# Mutating a minibinder against a WH1 domain-containing protein

The target is a WH1 domain-containing protein from Gnathostomata.

Target sequence: IESSICQARATVMIYDDGNKKWLPAGAGPQAFSRVQIYHNPTNNAFRIVGRKMQTDQQVVINCPIVRGLKYNQATANFHQWRDARQVWGLNFGSKEDAALFASGMAHALEVLNSMADAGKYVFGSRLEQQRLEQQERERQEQEQQEREKQERERLERERQAAAGQEAL

Starting binder, 72 residues: SESSFEKFVRKLNKEHEKEHKEGEKFLKILKQKLKEGASEEEIIKMVEEFGEKNPVLFLPIEDEIIKVILKQ

The predicted pose of the binder on its target:
């Protein structure tokens, strides 16, 4: 159902925010991975899948490509992007592979962003999105606190009713 | 001896370390500009210029930059 729209050879990297370092992804000895962009034409979903080129072919990345993703070509051979959990990087084996993968990513993002008017990355838009998400989180926390307060008040009324019945 | 893969990772992290020092300075400047009441347009321009000058660090530090602006 899914088909690969491009492939490139790269080492998959993950940013370790705790140690402020880039680390190779995956367990065991590090090797080049075959990194592919898969397209599901049924729903126009795209994802990045990378498999080590060793006999075990460990999957080291399986990352959906979402609208508004910033694909950052930090250097000619090192590209990076973010998902919900972490920052990923690709160290390409050649500039040809880097350019091929960047072109595939640009195509995927063009398709995804055209499906929604303002999907292209802009820092100001990312900042506004985060502001709205923070406000919604705060609203949900207030609603939960109100439910907890009401439940606590309900239990206190039950306790007082029980205490009043005993006094009678 | 060091493999070409190990050499690349070392060089990447050396470049990142250099940019991280610039990021620390940037965060201090950003906080001061926010105290001074700088407009959101000015703040966004500063962040975009920082990212152009520090391309390896930008995505790693972006969430911290946003938290500073939103006063987390």
């Amino acid at each position: 159902i899914e088909s690969s729209i491009c492939q490139a050879r790269a080492t998959v990297m993950i940013y370790d925010d705790g140690n402020k370092k880039w680390l190779p992804a995956g367990a065991g000895p590090q090797a080049f991975s075959r990194v592919q962009i898969y397209h599901n034409p049924t729903n126009n979903a795209f994802r990045i899948v990378g498999r080590k080129m060793q006999t075990d072919q460990q999957v080291v990345i399986n990352c959906p490509i979402v609208r508004g993703l910033k694909y950052n070509q930090a250097t000619a051979n090192f590209h990076q992007w973010r998902d919900a959990r972490q920052v990923w990087g690709l160290n390409f084996g050649s500039k040809e592979d880097a350019a091929l993968f960047a072109s595939g990513m640009a195509h995927a993002l063009e398709v995804l962003n055209s499906m929604a008017d303002a999907g292209k990355y802009v820092f100001g838009s990312r900042l506004e999105q985060q502001r709205l998400e923070q406000q919604e989180r705060e609203r949900q926390e207030q609603e939960q606190q109100e439910r907890e307060k009401q439940e606590r008040e309900r239990l206190e009324r039950e306790r007082q009713a029980a205490a009043g019945q005993e006094a009678l | 001896s060091e493999s070409s893969f190990e050499k690349f990772v070392r060089k990447l992290n050396k470049e990142h370390e250099k940019e991280h020092k610039e990021g620390e300075k940037f965060l201090k400047i950003l906080k001061q500009k926010l105290k001074e009441g700088a407009s959101e347009e000015e703040i966004i321009k500063m962040v975009e210029e920082f990212g152009e000058k520090n391309p390896v660090l930008f995505l790693p530090i972006e969430d911290e930059i946003i938290k500073v602006i939103l006063k987390q």

All structures and outcomes here are computed rather than measured, and come from assessing the predicted binding interface.

## His16→Met and Pro60→Met

The template, meaning the best binder so far, begins as the starting design. Should we worry that mutating it with His16→Met and Pro60→Met might harm binding?

Result: Yes, binding is predicted to worsen. In the template, His16 in helix 1 hydrogen-bonds to the target's Tyr15 and Lys20 backbone, while Pro60 in helix 3 rests against target Tyr15 and Trp22. Methionine cannot replace histidine's polar bonds or proline's rigidity. The mutant has no reliable modelled position on the target, and the pairing hides each mutation's share.

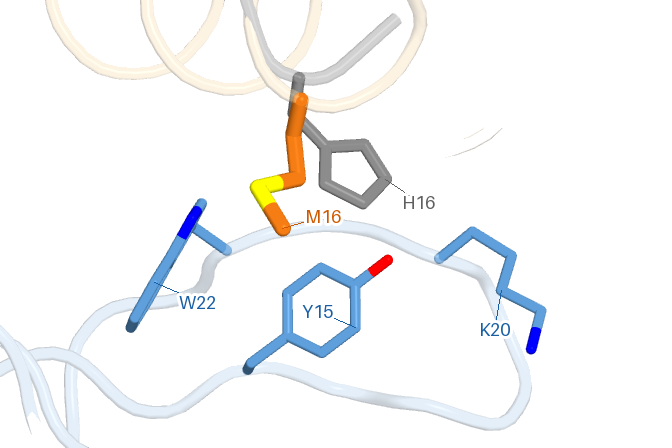
His16→Met near target Tyr15, Lys20 and Trp22, with the old side chain gray, the new one orange and target residues blue. The close-ups each come from a single predicted structure, whose polar contacts are dashed; the text follows the consensus of the predictions, so the two can differ.

## Leu59→Phe

True or false: the Leu59→Phe mutant and the template bind about equally?

Result: False; the mutant is predicted to bind worse. Leu59, in helix 3, lies against target Lys70, Asn72, Gln80 and Trp81, and its backbone hydrogen-bonds to Arg82. Phenylalanine keeps all this and also presses on Arg82, but the backbone of binder Pro55 loses its hydrogen bond to target Asn72. The larger ring may displace the neighboring loop.

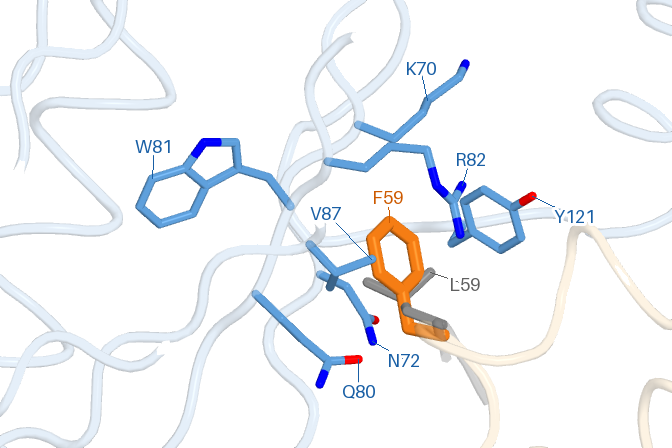
Leu59→Phe among target residues including Lys70, Asn72, Gln80, Trp81 and Arg82.

## Pro60→Met

How does Pro60→Met alone look for binding?

Result: Poor; predicted binding deteriorates. Methionine still touches target Tyr15 and Trp22, as proline does. However, the binder's loop loses backbone hydrogen bonds from Pro55 to target Asn72 and from Val56 to target Gln80, and binder Asn13 no longer packs against Trp22. Proline's compact, rigid ring probably helps hold this region in shape.

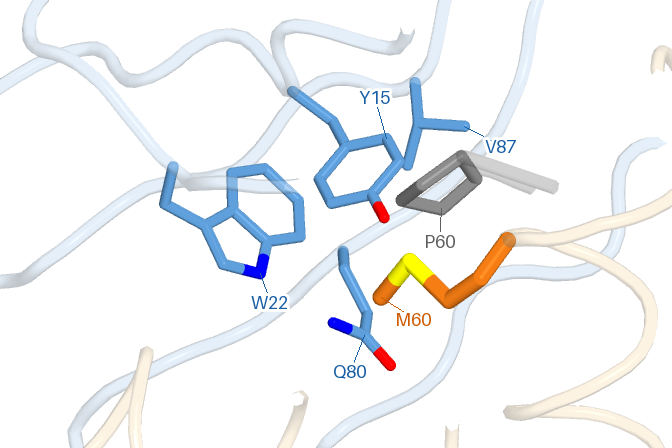
Pro60→Met with target Tyr15, Trp22, Gln80 and Val87.

## Pro60→Tyr

Does the Pro60→Tyr mutant hold the target more tightly?

Result: Seemingly not; its predicted grip loosens. Tyrosine retains proline's contacts, reaches target Val87 and hydrogen-bonds to target Gln80. Yet, as with methionine, binder Asn13 loses its packing on Trp22 and binder Pro55 its bond to Asn72. The bond from binder His16 to target Tyr15 also disappears. Extra contacts here apparently do not repay the disturbance around them.

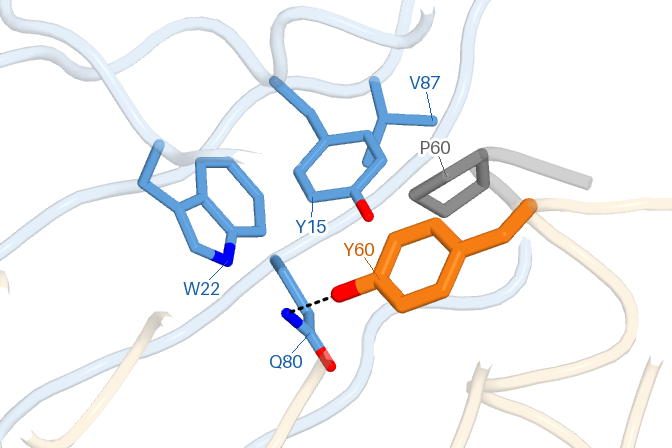
Pro60→Tyr with target Tyr15, Trp22, Gln80 and Val87.

## Leu12→Ser

Would Leu12→Ser make the binder better?

Result: Probably not; it looks worse in the prediction. Leu12 extends from helix 1 onto the target's aromatic Trp22 and Phe78. Small, polar serine would be expected to leave that hydrophobic surface poorly covered, although the mutant's placement is too uncertain to confirm this.

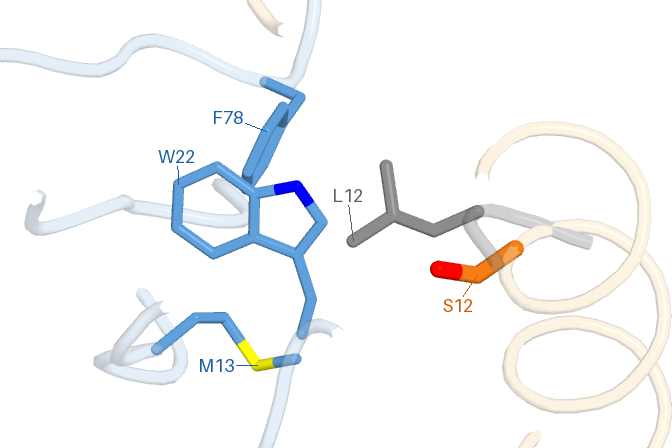
Leu12→Ser laid onto the template's pose, with target Met13, Trp22 and Phe78.

## Asn13→Gln

Where does the Asn13→Gln mutant land relative to the template?

Result: Below it in predicted binding. Asn13, in helix 1, sits against target Lys21 and Trp22 and hydrogen-bonds to the Trp22 backbone. Glutamine offers the same amide on a longer arm, but yields no dependable model of the complex. The bond may require asparagine's exact reach.

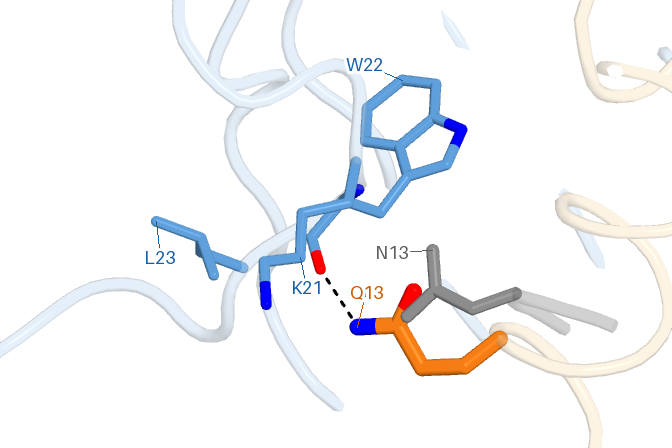
Asn13→Gln beside target Lys21, Trp22 and Leu23.

## Ile69→Ser

Is there reason to fear that Ile69→Ser might wreck binding?

Result: Yes, binding is predicted to worsen greatly. Ile69, late in helix 3, covers Phe123 and Leu127 on a target helix. The serine mutant cannot be placed with confidence. A likely cause is that a short hydroxyl side chain cannot bury these greasy residues as isoleucine does.

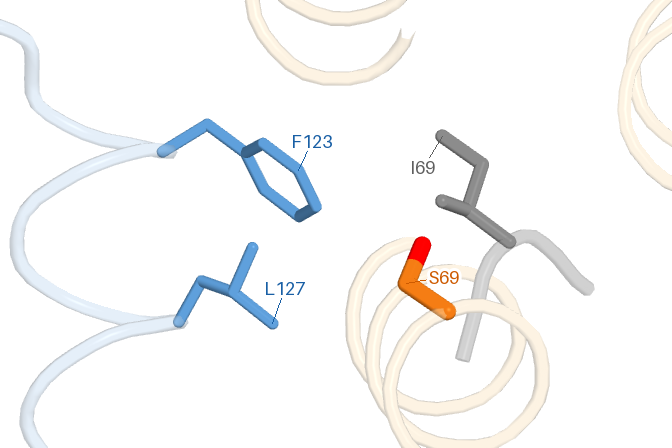
Ile69→Ser facing target Phe123 and Leu127.

## Asn13→Val

True or false: the Asn13→Val mutant binds about as well as the template?

Result: False; it is predicted to bind far worse, and how it would dock is unclear. Valine has no side-chain group to replace asparagine's hydrogen bond with the target's Trp22 backbone, and its branched shape is poorly suited to a helix. Together with the glutamine mutant, this suggests that both polarity and length matter here.

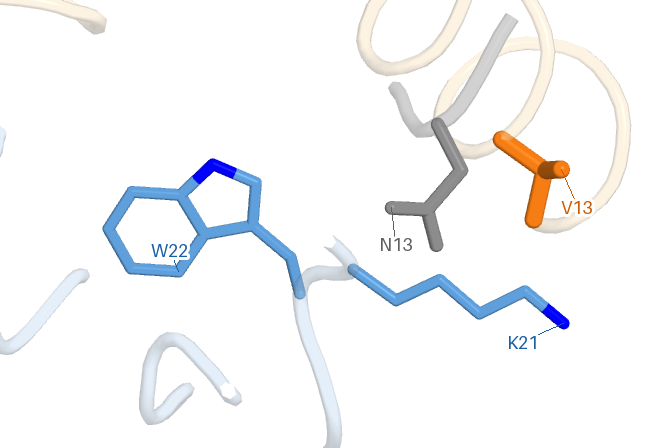
Asn13→Val laid onto the template's pose, with target Lys21 and Trp22.

## Glu15→Lys

What is the outlook for binding with Glu15→Lys?

Result: Promising; predicted binding improves, and this mutant becomes the template. Glu15, in helix 1, only grazes target Thr75, whereas lysine settles against it, perhaps helped by its longer hydrocarbon stem. Binder Val56 also gains contact with target Phe78, and the binder's Leu59 backbone bonds to target Gln80, though binder Phe8 leaves target Asn91. No new salt bridge appears, so closer fit is a plausible explanation.

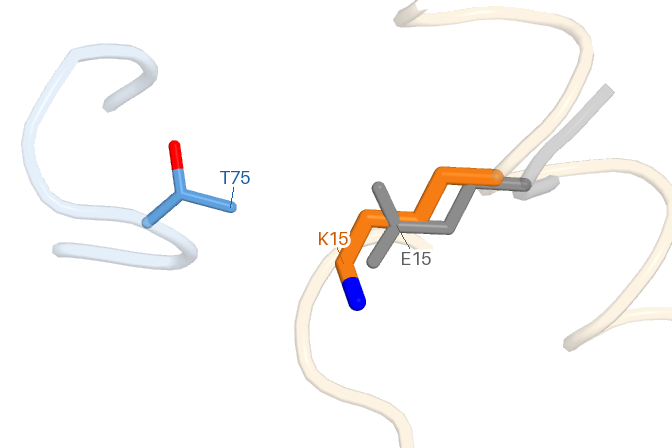
Glu15→Lys next to target Thr75.

## Phe5→Leu and Ile44→Ala

Does the mutant carrying Phe5→Leu and Ile44→Ala grip the target more tightly?

Result: Seemingly yes, by prediction, and both mutations join Lys15 in the template. Early in helix 1, Phe5 touches Gln30 and Ala31 in a target loop; leucine keeps these and adds the hydrophobic Phe32. In helix 2, Ile44 lies against target Phe123 and Gly124, while alanine merely brushes Phe123. Leucine may fit the loop better, or alanine may relieve crowding, but neither is tested alone.

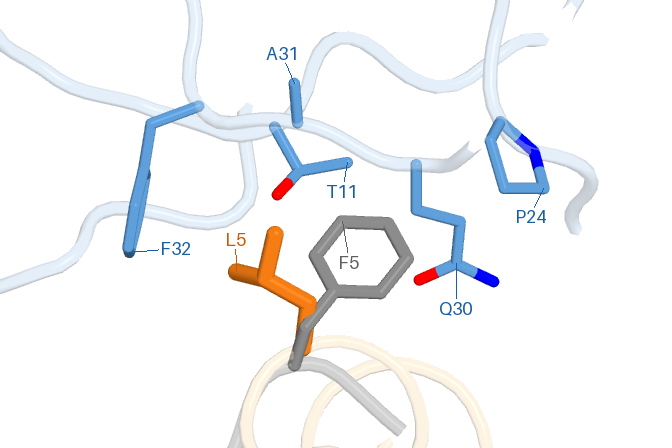
Phe5→Leu with target Thr11, Pro24, Gln30, Ala31 and Phe32.

## Phe58→Val

Would Phe58→Val improve the binder?

Result: Probably not; the prediction is far worse, with no trustworthy docked arrangement. Phe58, in helix 3, makes only glancing contact with target Asn72 and Gln80, so its interface contacts do not explain the drop. Its ring may instead support the binder's own fold in a way the smaller valine cannot.

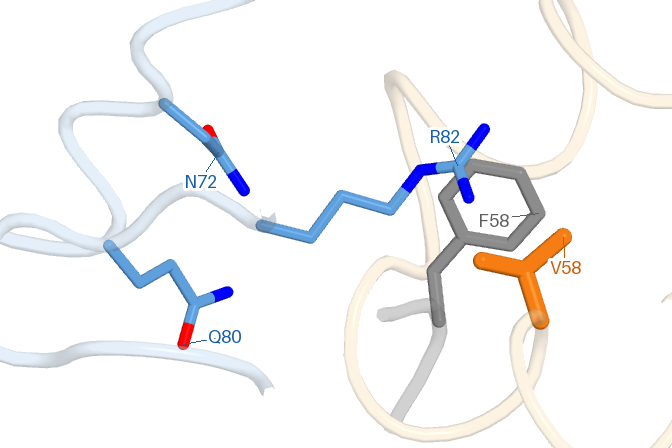
Phe58→Val near target Asn72, Gln80 and Arg82.

## Val47→Phe and Glu62→Asp

Where do Val47→Phe and Glu62→Asp together place the mutant relative to the template?

Result: Far below it in predicted binding. Val47 in helix 2 and Glu62 in helix 3 both touch target Phe123. Glu62 also forms salt bridges with target Arg82 and Arg126 and hydrogen-bonds to Tyr121. Aspartate keeps the charge but may fall short of these partners, while phenylalanine may crowd Phe123. With the complex unresolved and the mutations combined, neither can be singled out.

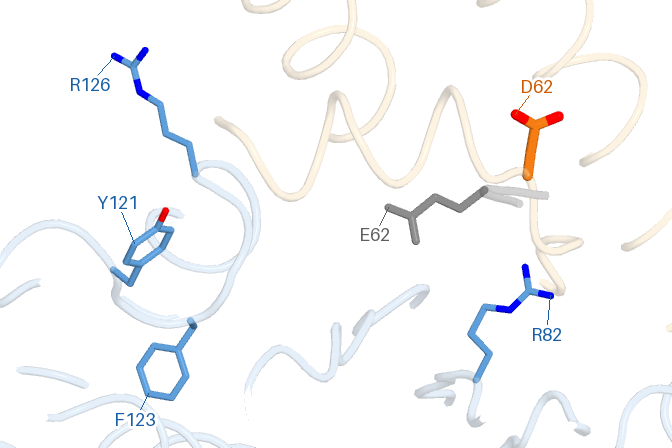
Glu62→Asp with target Arg82, Tyr121, Phe123 and Arg126.

## Leu59→Tyr

Should we worry that Leu59→Tyr might harm binding?

Result: Yes, binding is predicted to become much worse. In the current template, Leu59 packs against target Gln80 and Trp81, with backbone hydrogen bonds to Gln80 and Arg82. Tyrosine adds contact with target Asn72 but loses the Gln80 bond. Binder Lys15 also leaves target Thr75, and binder Pro55 loses its bond to Asn72. An aromatic ring again seems too bulky here.

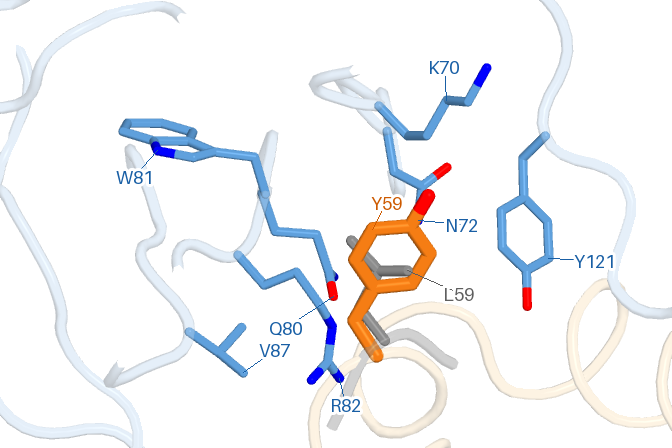
Leu59→Tyr among target residues including Asn72, Gln80, Trp81 and Arg82.

## Leu59→Phe on the updated template

True or false: with Leu5, Lys15 and Ala44 in place, the Leu59→Phe mutant binds about as well as the template?

Result: False; predicted binding is worse. Phenylalanine spreads beyond leucine's contacts onto target Lys70, Asn72 and Arg82, keeping the backbone bond to Gln80 but losing the one to Arg82. The bond between binder Pro55 and target Asn72 breaks, as in every aromatic mutant at position 59. Touching more of the target apparently matters less than preserving this backbone fit.

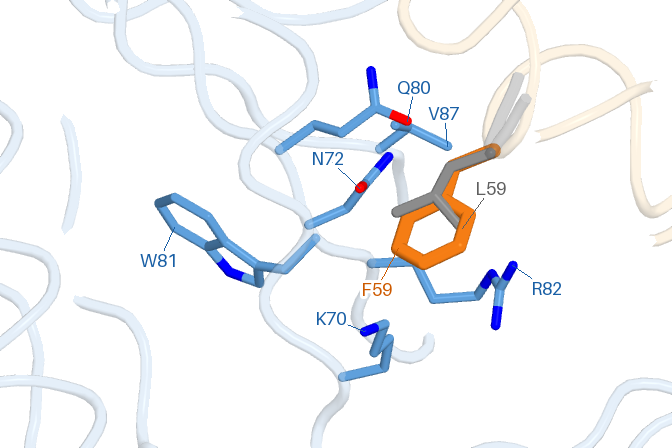
Leu59→Phe with target Lys70, Asn72, Gln80, Trp81, Arg82 and Val87.

## Phe8→Thr

How does Phe8→Thr look for binding?

Result: Promising; predicted binding improves, and Thr8 enters the template. Phe8, in helix 1, leans on target Phe32 at this stage. Threonine gives up that contact and hydrogen-bonds to target Asn91 instead. A small hydroxyl side chain may suit the polar asparagine nearby, particularly since binder Leu5 already touches Phe32.

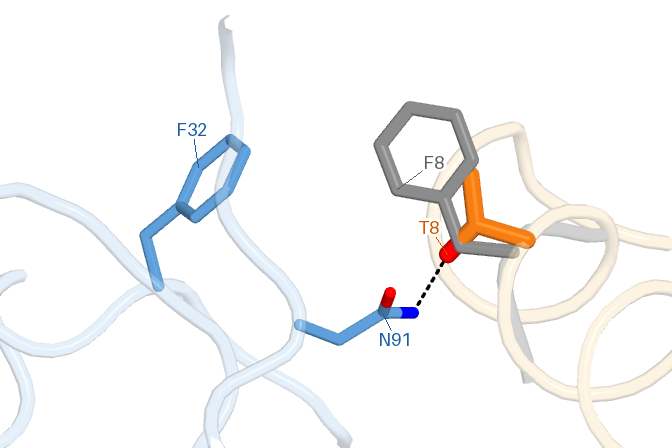
Phe8→Thr with target Phe32 and Asn91.

## His20→Pro and Val56→Phe

Does the mutant with His20→Pro and Val56→Phe hold on more tightly?

Result: Seemingly not; its predicted grip is far weaker, and no convincing bound position emerges. His20, in helix 1, rests on target Lys20. Val56, in the loop, touches target Phe78 and bonds through its backbone to Gln80. Proline could disrupt the helix and phenylalanine could crowd the loop, so either or both may be responsible. The template stays unchanged.

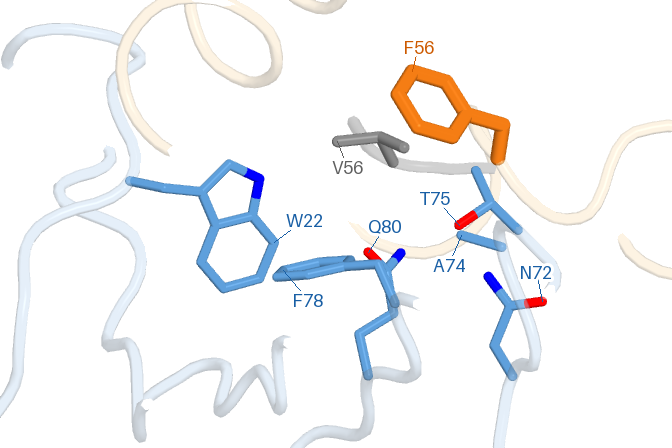
Val56→Phe among target residues including Trp22, Phe78 and Gln80.

## The best design

The best design carries Phe5→Leu, Phe8→Thr, Glu15→Lys and Ile44→Ala. It is predicted to bind far better than the starting design, with a confidently modelled interface.

Final sequence: SESSLEKTVRKLNKKHEKEHKEGEKFLKILKQKLKEGASEEEIAKMVEEFGEKNPVLFLPIEDEIIKVILKQ

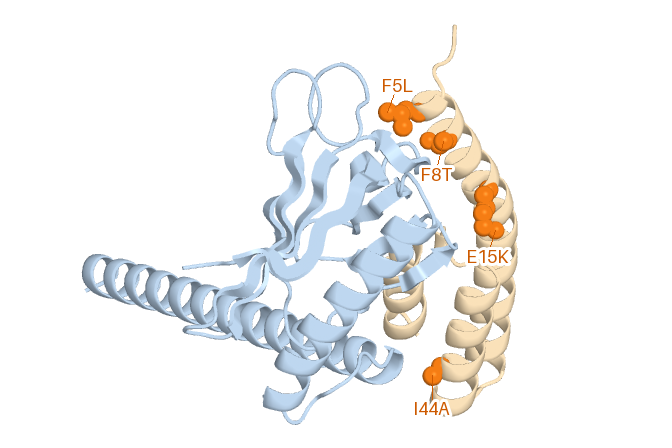
The whole final complex, with the target pale blue, the binder pale orange and side chains that differ from the start as orange spheres.

## What this target wants from a binder

On the target's strands, around Tyr15, Trp22 and Phe78, the predictions favor hydrophobic packing alongside precisely placed hydrogen bonds. Binder position 12 suits leucine, and position 13 suits asparagine over a longer or nonpolar side chain. His16 supplies further hydrogen bonds, though it is never mutated alone. Nearby, the models prefer a small hydroxyl residue at 8 for target Asn91 and lysine at 15 for target Thr75. Leu5 and Ala44 are supported only as a pair.

Around target Asn72, Gln80 and Arg82, the predictions favor preserving the backbone hydrogen bonds of binder Pro55, Val56 and Leu59. Leucine at 59 and proline at 60 outperform every larger replacement tried, and Phe58 appears worth keeping despite its slight contact.

At the target's helix, the final model covers Phe123 and Leu127 with hydrophobic side chains from binder positions 47, 65, 66, 69 and 70. Acidic binder residues Glu62 and Asp63 pair with target Arg82 and Arg126, and Glu40 with Arg131, although these salt bridges are not tested individually.

The predictions argue against serine at 12 or 69, aromatic rings at 59, and replacing Asn13, Phe58 or Pro60 with the residues tried. They also disfavor the combinations Met16 with Met60, Phe47 with Asp62, and Pro20 with Phe56.